Researcher: The target is a Mor transcription activator family protein from Candidatus Accumulibacter.

Target sequence: MTEPPPDADASATDNLPASVRELIALIGLAPTLALVNVWGGQILHVPTGDNPNSKARRRLVAVIGDSATEALIWNYPGAKLTIARCVAAMRDERDRRIIAAYGAGTPVAQLVADHQLTDRRIRTIIKRSPGDSVAGLAPGQARQLALFEA

Starting binder: SEEELKEELELNKELLENMSEEDKEVFKELEEIFGDSFKEYGKTQSPGAEMKLYIEFAKYAKANGVDPDATLTMFQILQQEAILQAEEEAQQ

The two are predicted to dock like this:
């Protein structure tokens, strides 16, 4: 029926977590892979750029190269960047969509159907949220907590 | 924990069994194409190796009409199996 996609290479990164896609856009695929390999699941402290010979800068250059390091410093001087582990971040993005839909009033039965997860898995996901609507909290509070990471 | 990993694997296999026959056929192709790559991944389990493998895996799945959530489930099955297999071999 449908023809195969003409070039899967350009679209393959669309399935990556948003933070990883932003890194790829900034520093390229190969430097991002290296960064994720060393700092995946950790916080990267980006140098300020004030000292070109700093230990932190040299470590970063050794992993991702000079050009990618300069791009990070230019765009995020002194920042604390959470570097995602790919599959965990994909799960977290899916789970955030589920939590957001639940907080907006979507019934659990509909979430089961929408996401093709079990009722048990959906209930586990929504229970882990600080904004779980089960008792006394406003529906939107869990979403606000997630925004503080940015 | 290993217990949580086995439990997650069984849940993901249940989700796979409920997928369309077309998606199950793509999963069998993915198993064949990427089997050796998952065995290598299991040895180190590094975050970079995971990402590199996921990129190629997701390319194939998307090209064959598998949606992103189903793709994640399929990847997790093979990843979890590779981790468990590597642990079993280390104990021998």
């Amino acid at each position: 029926m449908t023809e195969p996609p003409p070039d899967a290479d350009a679209s393959a990164t669309d399935n990556l977590p948003a933070s990883v896609r932003e890194l790829i856009a900034l520093i390229g695929l190969a430097p991002t892979l290296a960064l994720v390999n060393v700092w995946g699941g950790q916080i990267l402290h980006v140098p300020t750029g004030d000292n070109p010979n700093s230990k932190a800068r040299r470590r970063l250059v050794a992993v991702i190269g000079d050009s990618a390091t300069e791009a990070l410093i230019w765009n995020y001087p002194g920042a604390k960047l959470t570097i995602a582990r790919c599959v965990a971040a994909m799960r977290d993005e899916r789970d955030r969509r589920i939590i957001a839909a639940y907080g907006a009033g979507t019934p659990v039965a509909q979430l089961v159907a929408d996401h093709q997860l079990t009722d048990r898995r959906i209930r586990t996901i929504i229970k882990r949220s600080p904004g779980d609507s089960v008792a006394g909290l406003a529906p939107g509070q869990a979403r606000q907590l997630a925004l503080f990471e940015a | 924990s290993e217990e949580e990993l086995k439990e997650e694997l069984e849940l993901n296999k249940e989700l796979l069994e409920n997928m369309s026959e077309e998606d199950k056929e793509v999963f069998k192709e993915l198993e064949e194409i990427f089997g050796d790559s998952f065995k290598e991944y299991g040895k180190t389990q590094s975050p970079g190796a995971e990402m590199k493998l996921y990129i190629e895996f997701a390319k194939y799945a998307k090209a064959n009409g598998v949606d992103p959530d189903a793709t994640l489930t399929m990847f997790q099955i093979l990843q979890q199996e590779a981790i468990l297999q590597a642990e079993e071999e280390a104990q021998q």

Modeller: Every structure and binding outcome here is computed, not measured.

Researcher: What happens with glutamine in place of the binder's Asp23, lysine in place of Glu29 and glutamate in place of Gln76?

Modeller: This mutant ranks about level with the start, which remains the current lead. In helix 4, position 76 trades packing on target Val87 for a salt bridge with Arg91, while binder Glu50 loses its hydrogen bonds to the target backbone. These changes may cancel. The other edited positions hardly reach the target.

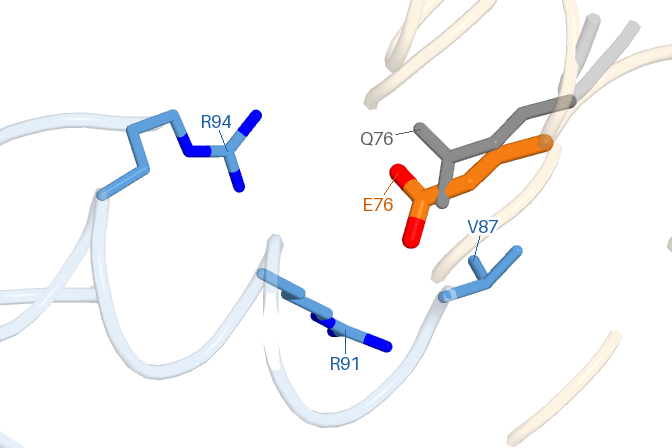
Glutamate in place of Gln76 near target Val87, Arg91 and Arg94, with old side chains gray, new ones orange and target residues blue. Each close-up shows one of several predicted models, with close polar atoms joined by dashes; a bond that most other predictions lack is treated as absent in the text.

Researcher: And histidine in place of Glu8, with asparagine in place of Gly48?

Modeller: It ranks far lower, with no reliable pose. In helix 1, histidine removes the charge that pairs with target Arg121. Gly48, in helix 3, hydrogen-bonds through its backbone to target Asn37, where a side chain may not fit.

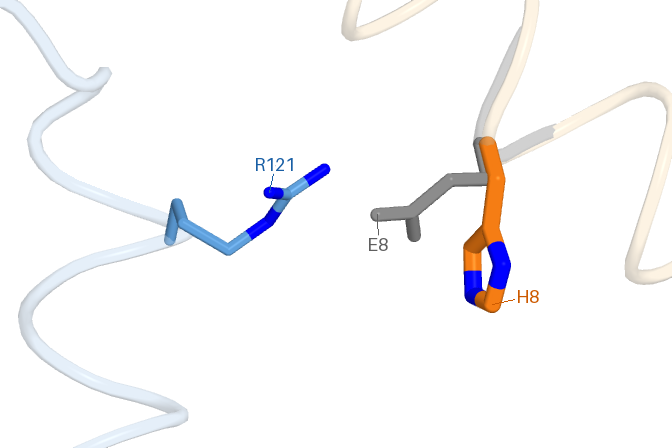
Histidine in place of Glu8, overlaid on the earlier pose, near target Arg121.

Researcher: Methionine in place of Leu11, and tyrosine in place of Leu72?

Modeller: The pair is predicted to bind far worse. Yet methionine gains packing on target Arg120, and tyrosine keeps leucine's contacts with Met90 and Arg91 while adding Val87, Arg94 and a hydrogen bond. Binder Glu50 and Gln76 lose their hold on target Val87, but the contacts don't clearly explain the drop.

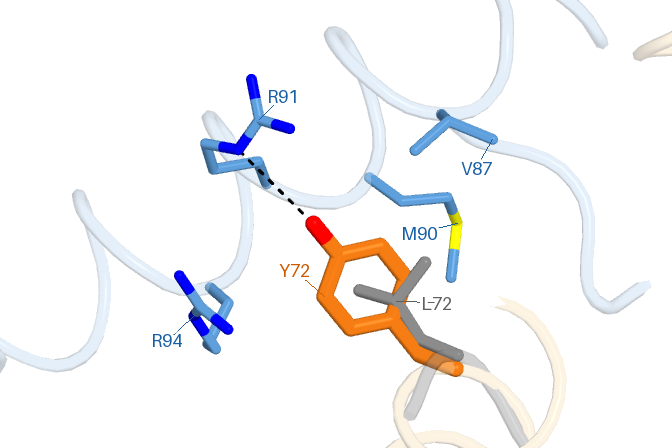
Tyrosine in place of Leu72 near target Val87, Met90, Arg91 and Arg94.

Researcher: What about methionine in place of Glu50 and isoleucine in place of Ala63?

Modeller: This ranks far lower and has no dependable placement. Ala63 makes no lasting contact, so suspicion falls on position 50: methionine cannot reproduce glutamate's hydrogen bonds to the backbone of target Cys86 and Val87.

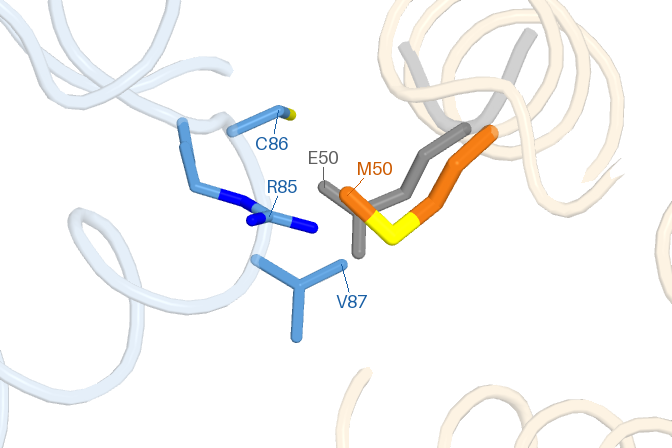
Methionine in place of Glu50, overlaid on the earlier pose, near target Arg85, Cys86 and Val87.

Researcher: Lysine in place of Glu8, methionine in place of Leu72 and aspartate in place of Gln76?

Modeller: Predicted binding is much worse. Lysine loses the salt bridge to target Arg121, which probably repels it. Methionine keeps target Met90 but lets go of Arg91, and the short aspartate misses Val87.

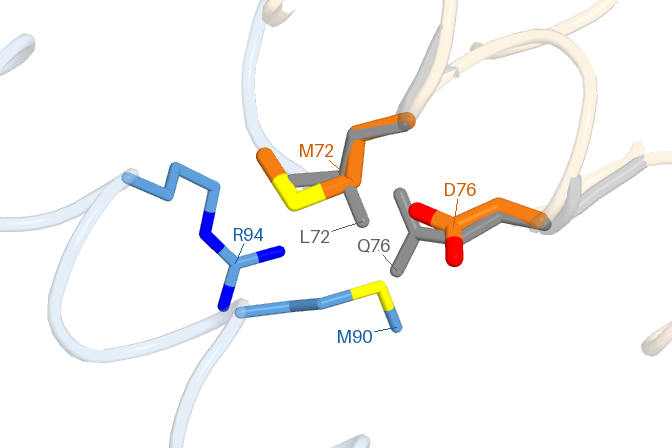
Methionine in place of Leu72 and aspartate in place of Gln76, with the old binder overlaid on the new pose, near target Met90 and Arg94.

Researcher: Aspartate in place of Glu8, and lysine in place of Ala63?

Modeller: The ranking is essentially unchanged, so the current lead stays. Aspartate keeps the salt bridge to target Arg121, suggesting that charge matters more than length here. Position 63 still has no steady partner.

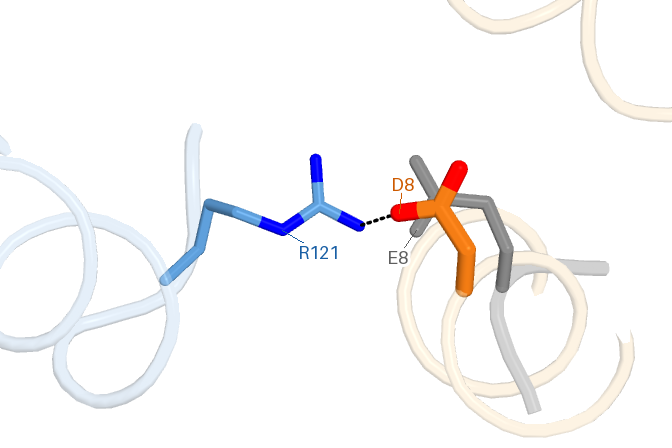
Aspartate in place of Glu8 near target Arg121.

Researcher: How about glutamate in place of Tyr54 and asparagine in place of Ala58?

Modeller: They rank far lower, leaving the pose uncertain. Both original helix 3 residues rest on target Asn15, and tyrosine also covers Cys86. Swapping a ring and a methyl group for polar groups plausibly spoils that packing.

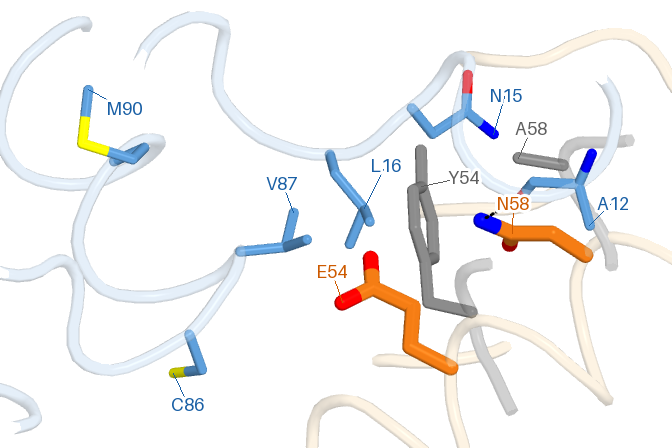
Glutamate in place of Tyr54 and asparagine in place of Ala58 near target Asn15, Leu16, Cys86 and Val87.

Researcher: Leucine in place of Gln45, glutamine in place of Glu50 and glutamate in place of Lys59?

Modeller: This mutant is predicted to bind much worse, and no trustworthy pose emerges. Loop residue Gln45 only grazes target Arg85, and Lys59 grazes Ala12. Glutamine can still hydrogen-bond, so position 50 may need its charge, though the accompanying edits cloud that inference.

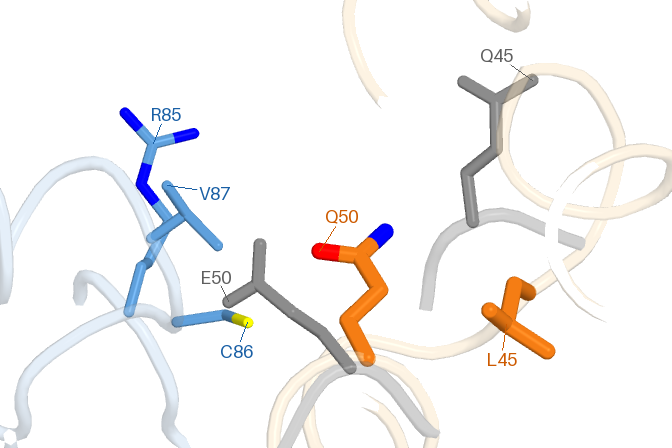
Glutamine in place of Glu50 and leucine in place of Gln45 near target Arg85, Cys86 and Val87.

Researcher: Aspartate in place of Ile55, with arginine in place of Leu72?

Modeller: It ranks far lower, without a credible pose. Ile55 packs against target Leu16, and Leu72 against Met90 and Arg91. Both edits probably put charge where hydrophobic contact is preferred.

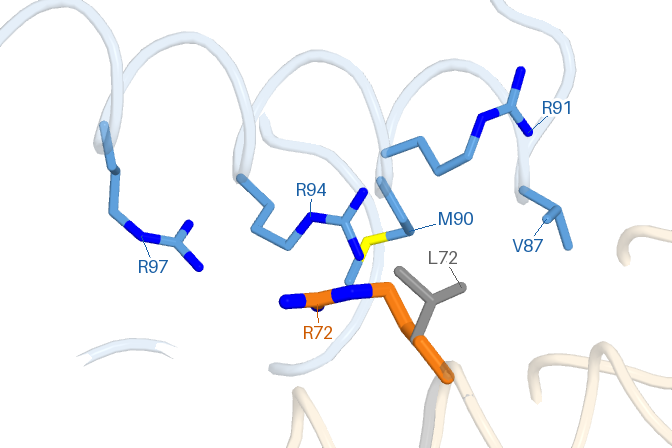
Arginine in place of Leu72, overlaid on the earlier pose, near target Met90, Arg91 and Arg94.

Researcher: Proline in place of Ala58, and glutamate in place of Lys59?

Modeller: Predicted binding is far worse, and the placement is unresolved. Proline may distort helix 3 where alanine meets target Asn15, although losing lysine beside Ala12 could also contribute.

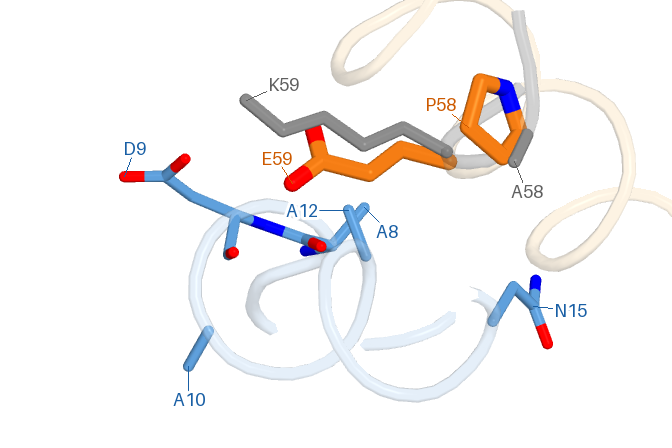
Proline in place of Ala58 and glutamate in place of Lys59, overlaid on the earlier pose, near target Ala12 and Asn15.

Researcher: Aspartate in place of Glu8, now with tryptophan in place of Asn12?

Modeller: That ranks lower. Tryptophan packs on target Arg121, which asparagine only brushes, but aspartate loses the salt bridge. Since aspartate keeps it in the earlier mutant, the bulky ring may be disrupting the pairing.

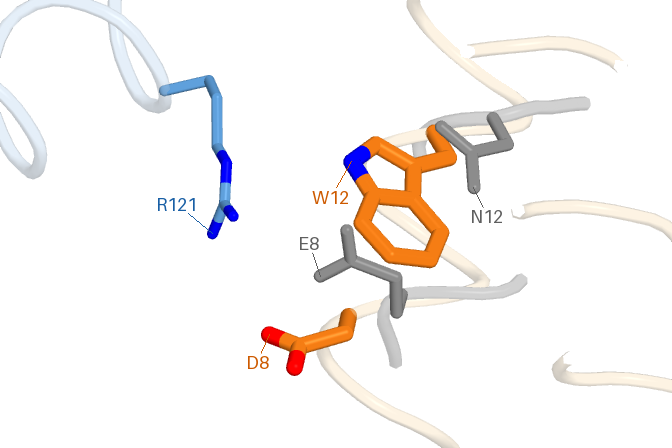
Aspartate in place of Glu8 and tryptophan in place of Asn12 near target Arg121.

Researcher: Valine in place of both Gly48 and Ala58?

Modeller: The mutant is predicted to bind far worse. Val58 still touches target Asn15. Val48 packs on target Leu33 and Asn37, but the hydrogen bonds to Asn37 from its backbone and from binder Ser46 disappear. Added bulk seems to prevent a close approach.

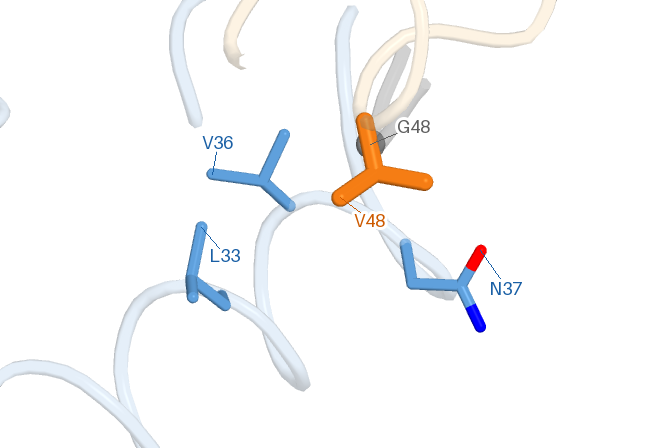
Valine in place of Gly48 near target Leu33, Val36 and Asn37.

Researcher: Tyrosine in place of Glu50, valine in place of Met51 and tryptophan in place of Ile55?

Modeller: Together they rank far lower, with no convincing pose. Met51 reaches among target Val20, Leu33, Val36 and Cys86, a hydrophobic patch that valine is probably too short to fill. The new rings may also disrupt Glu50's hydrogen bonds and crowd target Leu16.

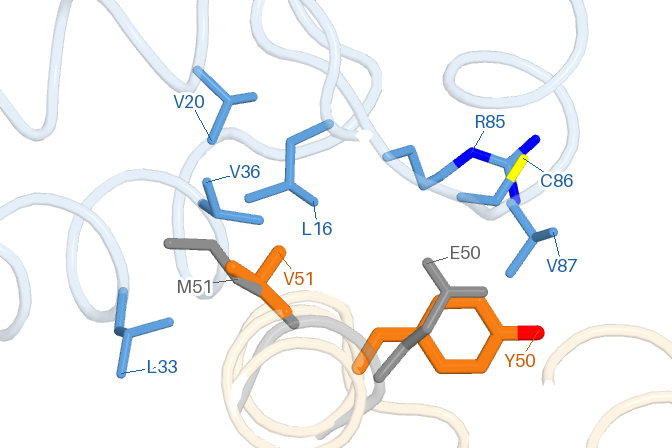
Valine in place of Met51 and tyrosine in place of Glu50 near target Val20, Leu33, Val36, Cys86 and Val87.

Researcher: Leucine in place of Pro68, valine in place of Phe75 and isoleucine in place of Gln79?

Modeller: This mutant ranks higher and becomes the current lead. Leucine packs on target Asn15 and Met90, where proline has no steady contact. Valine retains phenylalanine's contact with target Val87, and isoleucine packs there where glutamine only grazes it. Binder Tyr41 and Glu50 also engage target Arg85. Broader hydrophobic contact along helix 4 may help, but no edit is isolated.

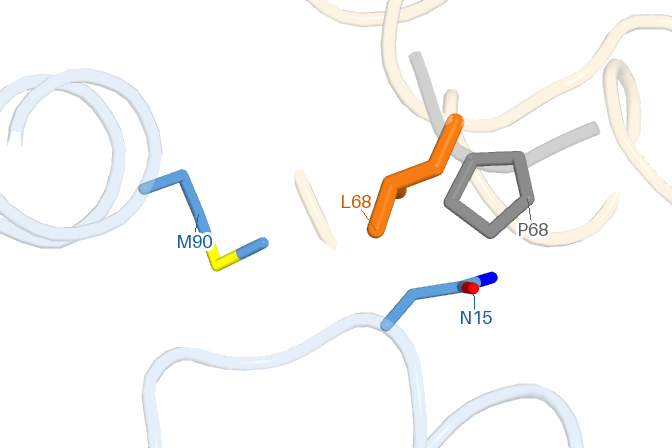
Leucine in place of Pro68 near target Asn15 and Met90.

Researcher: Leucine in place of both Met19 and Ser46, with tyrosine in place of Pro47?

Modeller: It ranks far below the current lead, and its pose is unreliable. Met19 merely brushes target Gln116. Leucine cannot supply Ser46's hydrogen bond to target Asn37, and tyrosine may be too large for Pro47's seat against Val36, Gly40 and Arg85.

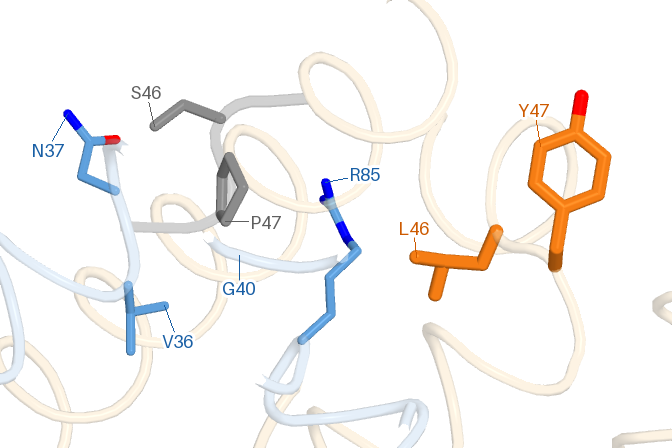
Tyrosine in place of Pro47 and leucine in place of Ser46, overlaid on the earlier pose, near target Val36, Asn37, Gly40 and Arg85.

Researcher: Aspartate in place of Leu15, and glutamate in place of Gln76?

Modeller: The pair is predicted to bind better and becomes the current lead. Leucine only packs on target Leu117 and Thr118. Aspartate keeps the Leu117 contact, hydrogen-bonds to Thr118's side chain and backbone, and forms a salt bridge with Arg121. Glu76 turns glancing contacts into packing on target Val87 and a salt bridge with Arg91. Both acids plausibly suit this arginine-rich surface. Glu76 also appears in the first, level mutant, but different accompanying edits prevent crediting Asp15 alone.

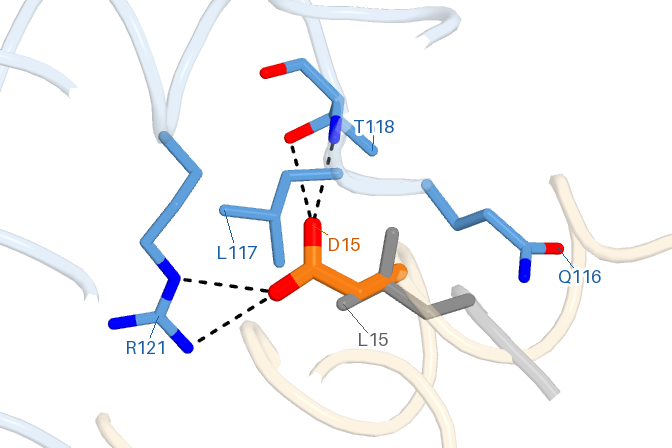
Aspartate in place of Leu15 near target Gln116, Leu117, Thr118 and Arg121.

Researcher: Which design is best overall?

Modeller: That one, which ranks far higher than the start and carries Asp15, Leu68, Val75, Glu76 and Ile79.

Final binder: SEEELKEELELNKEDLENMSEEDKEVFKELEEIFGDSFKEYGKTQSPGAEMKLYIEFAKYAKANGVDLDATLTMVEILIQEAILQAEEEAQQ

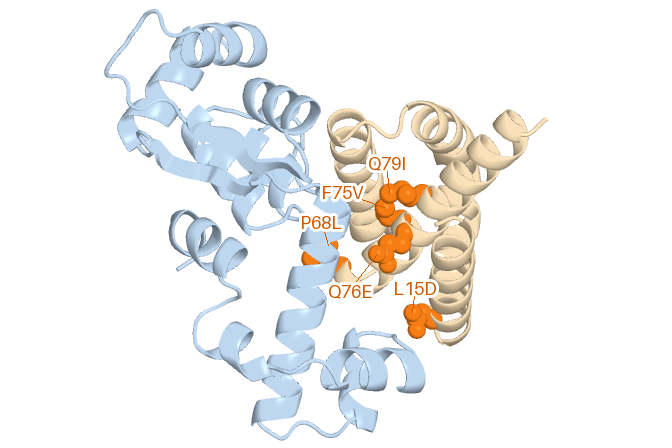
The final complex, with the target pale blue, the binder pale orange and side chains that differ from the start as orange spheres.

Researcher: What does this target want from a binder?

Modeller: The predictions favor a hydrophobic center bordered by acids. On the binder, Met51, Tyr54 and Ile55 cover the patch around target Leu16, Val20 and Leu33, while aliphatic residues at 68, 72, 75 and 79 cover Val87 and Met90. Acids at binder positions 8, 15, 50, 69 and 76 pair with target Arg121, Arg85, Arg97 and Arg91. Compact Ser46, Pro47 and Gly48 sit close around target Val36 and Asn37, and Ala58 against Asn15.

Though drawn from combined edits, the predictions favor avoiding bulk at binder positions 12 and 46 to 48, charge at 54, 55 or 72, proline at 58, and loss of the acid at 8 or 50.